Q: An aspartate sits in a loop of the target, bacterial ferrous iron transport protein A, facing the heavy chain of an antibody Fv.

The target is: MVLPLSHMNPGESARIVWIASDPGFKQHLNNLGVCPQEILTCIQNSPRHSMSAYHIRSLTIALRRESANEIFAEILSSRPN

The starting Fv, numbered sequentially along each chain, is: VH: EVQLQESGPSLVKPSQTLSLTCSVTGDSITSGLSSWIRKFPGNKLEYMGYIGRSGSTVYHPSLKSRISITRDTSKNQYYLQLNSVTTEDTATYYCARYQGEYWGQGTSVTVSS VL: DIVLTQSPATLSVTPGDSVSLSCRASQSVTELLHWYQQKSHESPRLLIKYATILDSGIPSRFSGSGSGTDFTLSINSVETEDFGMYFCQQFFSDVYTFGGGTKLEIK

What are the answers based on?

A: Every structure and every effect on binding is a computed estimate, not a measurement. Each variant is built on and compared with the incumbent, the best design so far.

Q: Heavy-chain S54 hydrogen-bonds to that aspartate, target D22, and lies against G24 and F25. Where does S to Y at position 54 stand in binding?

A: Far behind the starting design, as predicted. The tyrosine reaches target H28, but the D22 bond goes and the pose shifts, suggesting that the ring fits poorly in this setting.

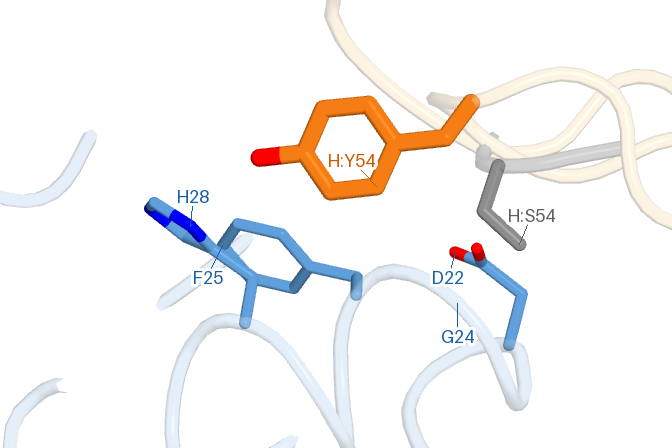
Heavy-chain S to Y at position 54, with the old side chain gray, the new one orange and target D22, G24, F25 and H28 blue. The close-ups each come from a single predicted structure, whose polar contacts are dashed; the text counts only contacts that most of the models share.

Q: Heavy-chain G32 grazes target E70, and light-chain L32 rests on target W18 and F72. What would you expect from heavy-chain G to E at position 32 and S to T at 54, with light-chain L to W at 32?

A: Probably much weaker binding. No reliable pose emerges. Charge repulsion near E70 or crowding by the tryptophan could be responsible.

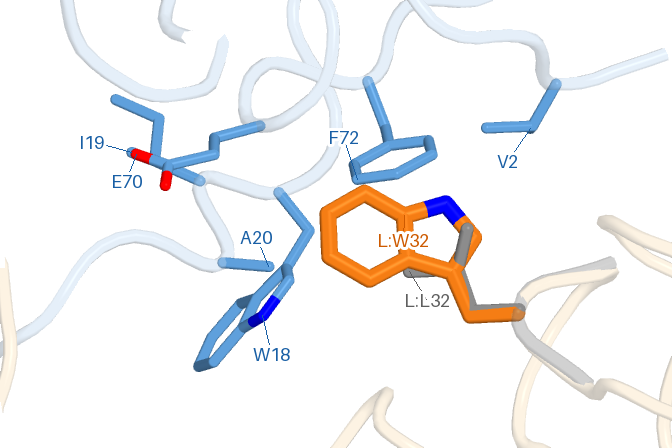
Light-chain L to W at position 32, overlaid on the earlier pose with target W18 and F72.

Q: Heavy-chain Y50 contacts target D22, and light-chain S93 brushes target W18. Do heavy-chain G to N at position 32 and Y to P at 50, with light-chain S to Y at 93, disrupt association?

A: Yes, severely in the prediction, leaving no trustworthy pose. Proline may distort the strand supporting CDR-H2, though no mutation is isolated.

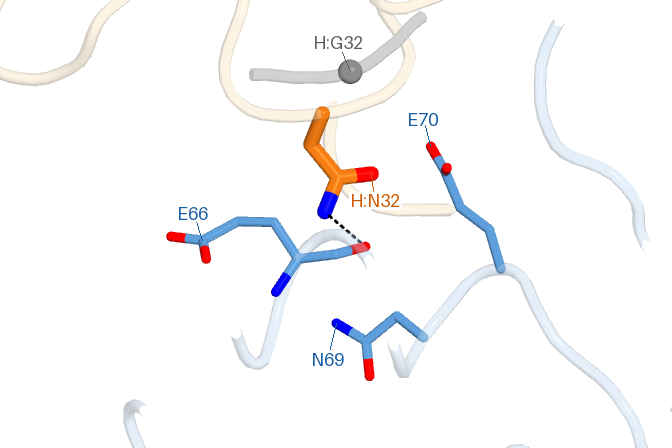
Heavy-chain G to N at position 32, near target E66, N69 and E70.

Q: Heavy-chain L33 leans on target D22, which heavy-chain G52 just reaches. Are heavy-chain L to V at position 33 and G to T at 52, with light-chain S to R at 93, an upgrade?

A: No, a large predicted downgrade, with the pose unresolved. Perhaps there is no room for a branched side chain at 52.

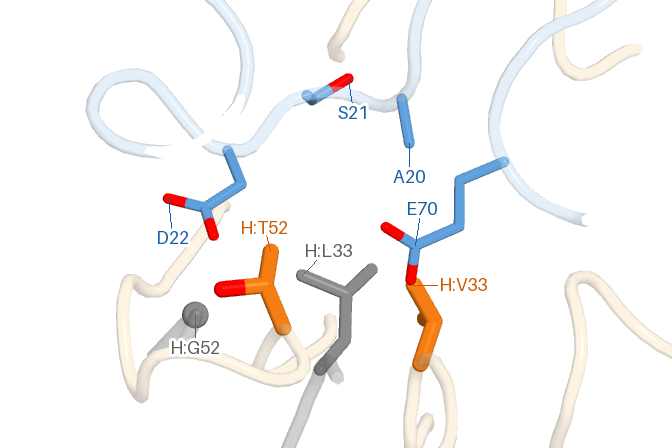
Heavy-chain L to V at position 33 and G to T at 52, near target A20, S21, D22 and E70.

Q: Where does heavy-chain L to T at position 33 stand, replacing that leucine against target D22?

A: Behind the incumbent in the prediction. Threonine hydrogen-bonds to target E70 but leaves D22, so it may be too short to serve that loop.

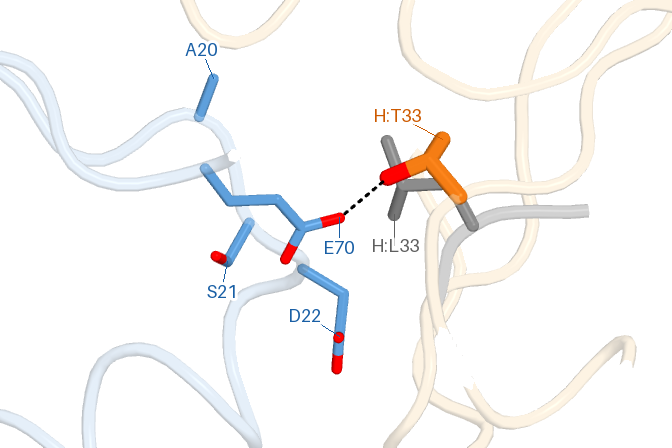
Heavy-chain L to T at position 33, near target D22 and E70.

Q: What would heavy-chain L to K at position 33 do, alongside G to S at 55, which has no stable target contact?

A: Probably strengthen binding, and this variant becomes the incumbent. Lysine trades the D22 contact for a hydrogen bond to the target A20 backbone. Its reach and positive charge plausibly suit this acidic area. S55 makes no lasting contact here, but could help by shaping its loop.

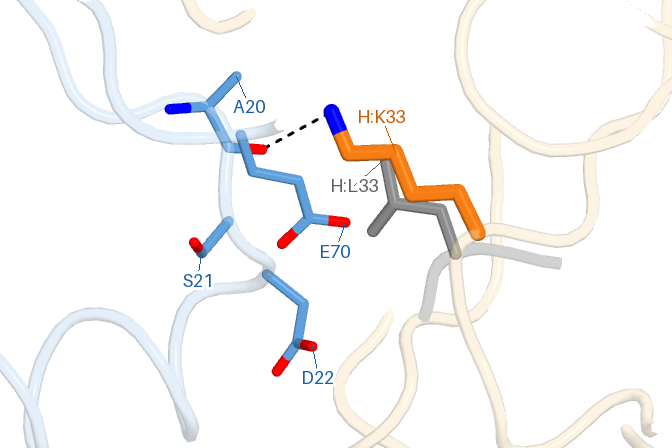
Heavy-chain L to K at position 33, near target A20, D22 and E70.

Q: Heavy-chain S56 touches target D22 and P23 and bonds to the G24 backbone, while light-chain Y50 covers target P4 and F72. Do heavy-chain S to N at position 56 and light-chain Y to G at 50 disrupt association?

A: Yes, the predicted loss is large, and no dependable pose remains. Removing the ring likely uncovers a hydrophobic patch, though the asparagine may contribute.

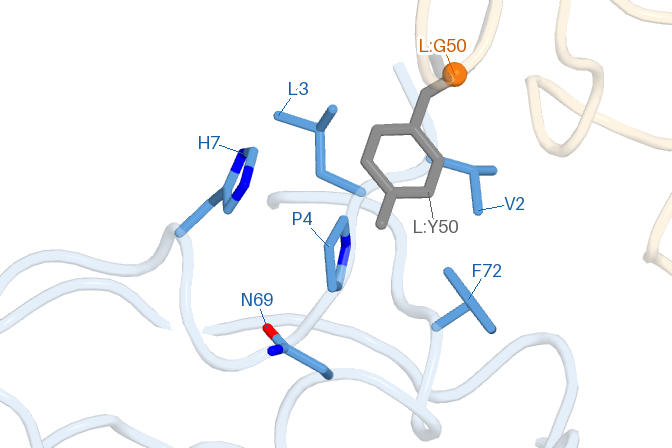
Light-chain Y to G at position 50, overlaid on the earlier pose with target P4 and F72.

Q: Light-chain T30 now sits against target V2. Is T to V at position 30 an upgrade?

A: Yes, a predicted upgrade, and it is carried forward. Valine keeps that contact, and light-chain F92 gains target V17 while losing its backbone bond to W18. A methyl replacing the hydroxyl presumably suits the nonpolar neighbor.

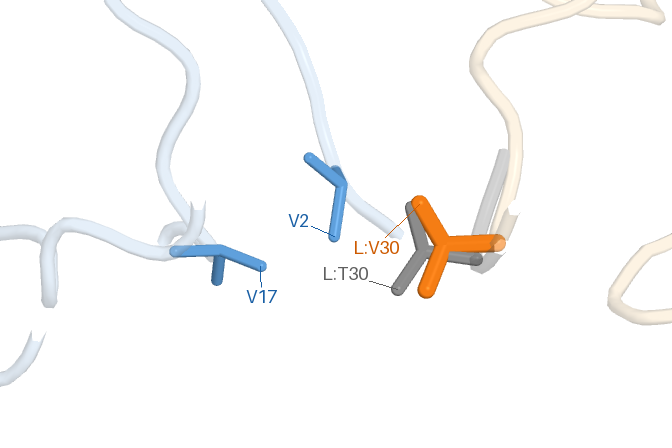
Light-chain T to V at position 30, beside target V2 and V17.

Q: Heavy-chain S54 bonds to target D22 and the F25 backbone, heavy-chain Q99 skims target N69 and E70, and light-chain S93 brushes target W18. Where do heavy-chain S to Y at position 54 and Q to W at 99, with light-chain S to R at 93, stand?

A: Ahead in predicted binding, so all three enter the incumbent. Y54 lies on target D22 and F25, W99 spreads over N69, E70 and F72, and R93 rests on W18. Heavy-chain R53 also forms a salt bridge with target E70. Larger side chains seem to fill gaps. Since Y54 fares badly in the starting design, its value apparently depends on the surrounding residues.

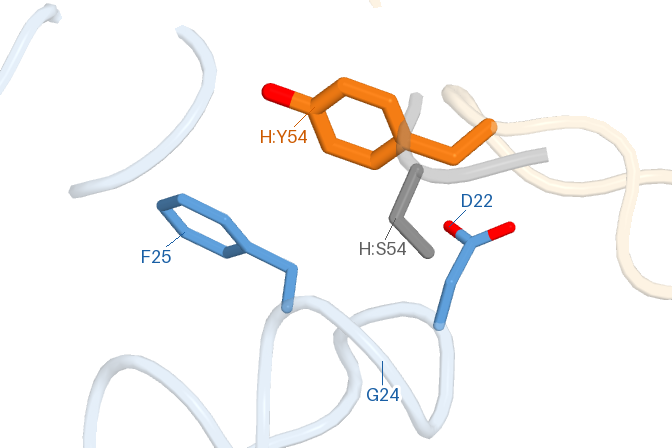
Heavy-chain S to Y at position 54, beside target D22, G24 and F25.

Q: Light-chain Y50 touches target L3 and P4, F92 touches V17 and W18, and Y96 touches W18. What would light-chain Y to F at position 50, F to P at 92 and Y to F at 96 do?

A: Probably weaken binding. F50 adds target H7 and F72, but P92 holds only a backbone bond to W18, and F96 loses steady contact. Less aromatic cover on W18 may outweigh the gain.

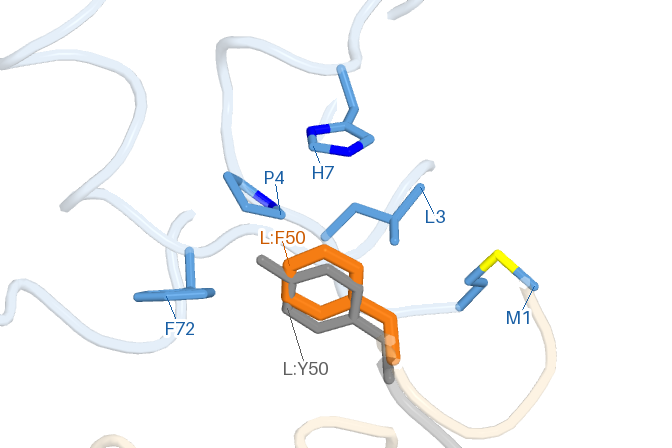
Light-chain Y to F at position 50, near target L3, P4, H7 and F72.

Q: Neither heavy-chain V58 nor Y98 consistently touches the target. Do V to N at position 58 and Y to G at 98 disrupt association?

A: No, predicted association is about the same, and the incumbent stays. Neither replacement engages the target, which may explain the tolerance, although heavy-chain W99 shifts its contacts toward target W18 and A20.

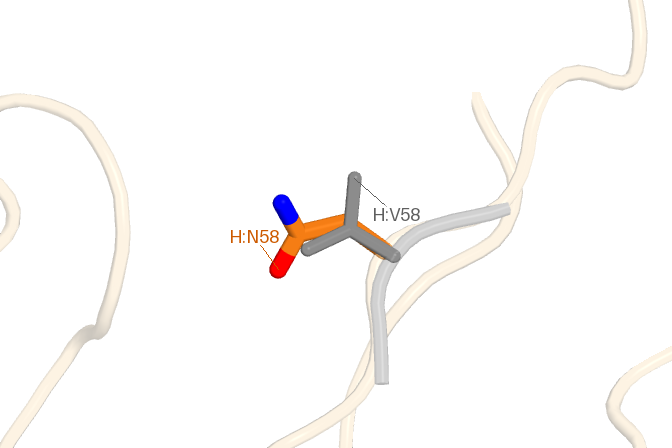
Heavy-chain V to N at position 58, with no target residue close enough to draw.

Q: Heavy-chain R53 bonds to target D22 and S67, touches E66 and pairs with E70. Is R to M at position 53 an upgrade, together with light-chain Y to H at 50, on target L3 and P4, and R to I at 93, on target W18?

A: No, a steep predicted downgrade, without a credible pose. Methionine cannot make the salt bridge, a plausible cause, but the light-chain mutations could share the blame.

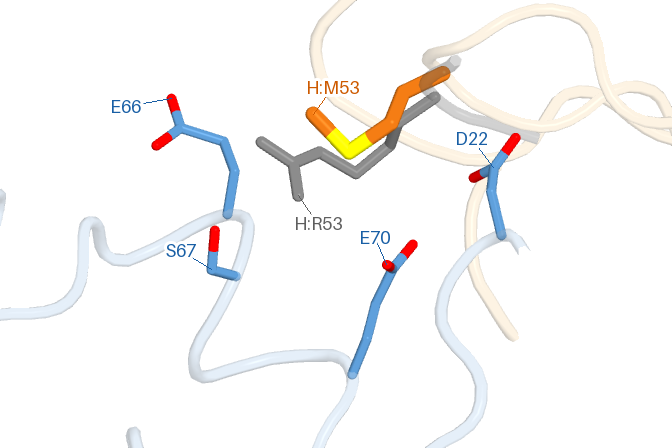
Heavy-chain R to M at position 53, overlaid on the earlier pose with target D22, E66, S67 and E70.

Q: Heavy-chain G100 has no regular target contact. Where does G to L at position 100 stand?

A: Level with the incumbent in the prediction, so it is not kept. Leucine also stays clear of the target, and nearby contacts rearrange with no apparent net benefit.

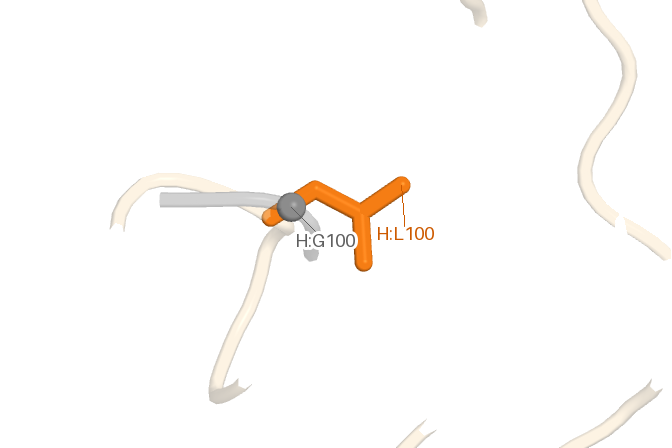
Heavy-chain G to L at position 100, with no target residue in range.

Q: Heavy-chain Y54 lies on target D22 and F25, with a backbone bond to D22. What would Y to T at position 54 do?

A: Probably weaken binding greatly. Threonine adds a hydrogen bond to D22, yet heavy-chain S55 and S56 lose their backbone bonds to it. In this design the ring may position the whole loop.

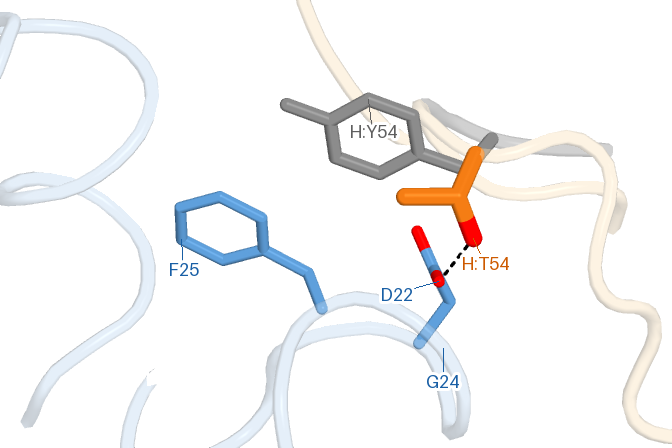
Heavy-chain Y to T at position 54, beside target D22, G24 and F25.

Q: Heavy-chain S56 bonds to target D22 through both backbone and side chain. Does S to Y at position 56, with heavy-chain Y to H at 54, disrupt association?

A: No, it is predicted to be essentially unaffected, and the incumbent remains. H54 reproduces the tyrosine's contacts, supporting a role for a flat ring. Y56 loses the side-chain bond but gains target P23, perhaps an even trade.

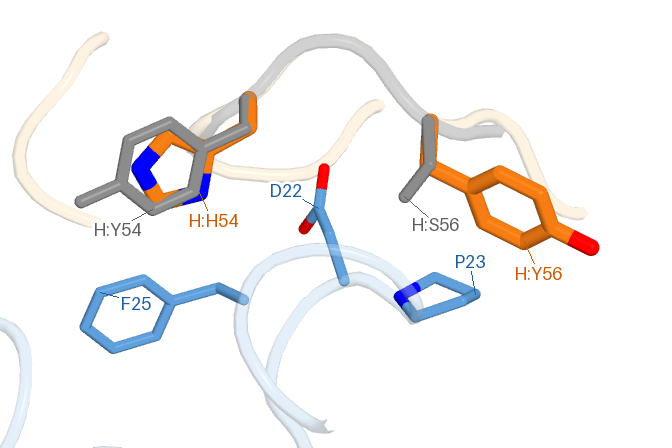
Heavy-chain Y to H at position 54 and S to Y at 56, near target D22, P23 and F25.

Q: Light-chain I53 touches target M1. Is I to L at position 53 an upgrade, combined with heavy-chain V to N at 58 and G to L at 100, both clear of the target?

A: No, a predicted sideways move, which is not adopted. Leucine keeps the M1 contact, as might be expected of a similar side chain, and the other two stay uninvolved.

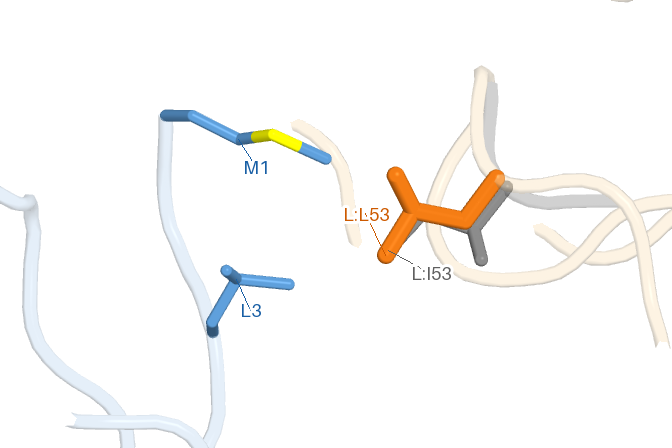
Light-chain I to L at position 53, beside target M1 and L3.

Q: Heavy-chain S31 grazes target E66, and heavy-chain W99 covers target N69, E70 and F72. Where do S to H at position 31 and W to Q at 99 stand?

A: Far behind in predicted binding. H31 meets target R64 and E66, but Q99 hardly reaches the target, and heavy-chain R53 loses its packing on E66 and E70. Losing the broad indole is the likelier cause, though histidine may interfere too.

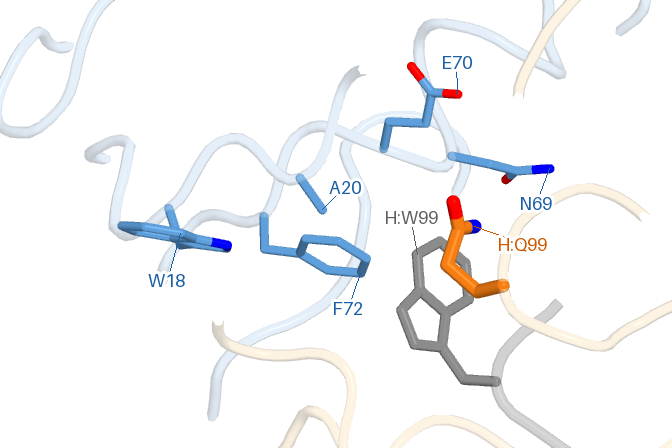
Heavy-chain W to Q at position 99, near target N69, E70 and F72.

Q: Which design is best overall?

A: The incumbent carrying heavy-chain K33, Y54, S55 and W99 with light-chain V30 and R93. It is predicted to bind far better than the start, with a confidently modelled interface.

Its sequence is: VH: EVQLQESGPSLVKPSQTLSLTCSVTGDSITSGKSSWIRKFPGNKLEYMGYIGRYSSTVYHPSLKSRISITRDTSKNQYYLQLNSVTTEDTATYYCARYWGEYWGQGTSVTVSS VL: DIVLTQSPATLSVTPGDSVSLSCRASQSVVELLHWYQQKSHESPRLLIKYATILDSGIPSRFSGSGSGTDFTLSINSVETEDFGMYFCQQFFRDVYTFGGGTKLEIK

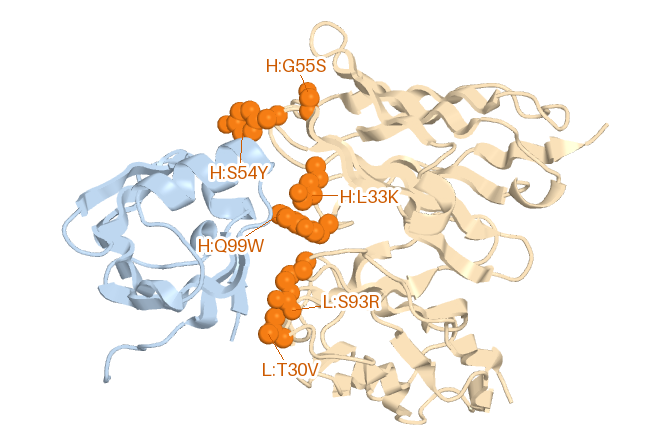
The final complex, with the target pale blue, the binder pale orange and side chains that differ from the start as orange spheres.

Q: What does this target want from a binder?

A: The predictions favor gripping target D22 with the backbone of heavy-chain residues 53 to 56, aided by a ring at 54 once the other retained mutations are present. They favor long, positive heavy-chain side chains nearby, K33 reaching target A20 and R53 pairing with E70, plus a broad aromatic at heavy-chain 99 over target N69, E70 and F72. Several of these preferences rest on combined mutations.

On the light chain, they favor mostly hydrophobic cover: V30 on target V2, Y50 on L3 and P4, L32 and F91 on F72, and F92, R93 and Y96 around W18.

They argue against threonine at heavy-chain 33 or 54 and, less directly, against enlarging heavy-chain G32 or G52, removing the charge at heavy-chain 53 or stripping rings from the interface. The mutations tried at heavy-chain 58, 98 and 100 offer no predicted gain.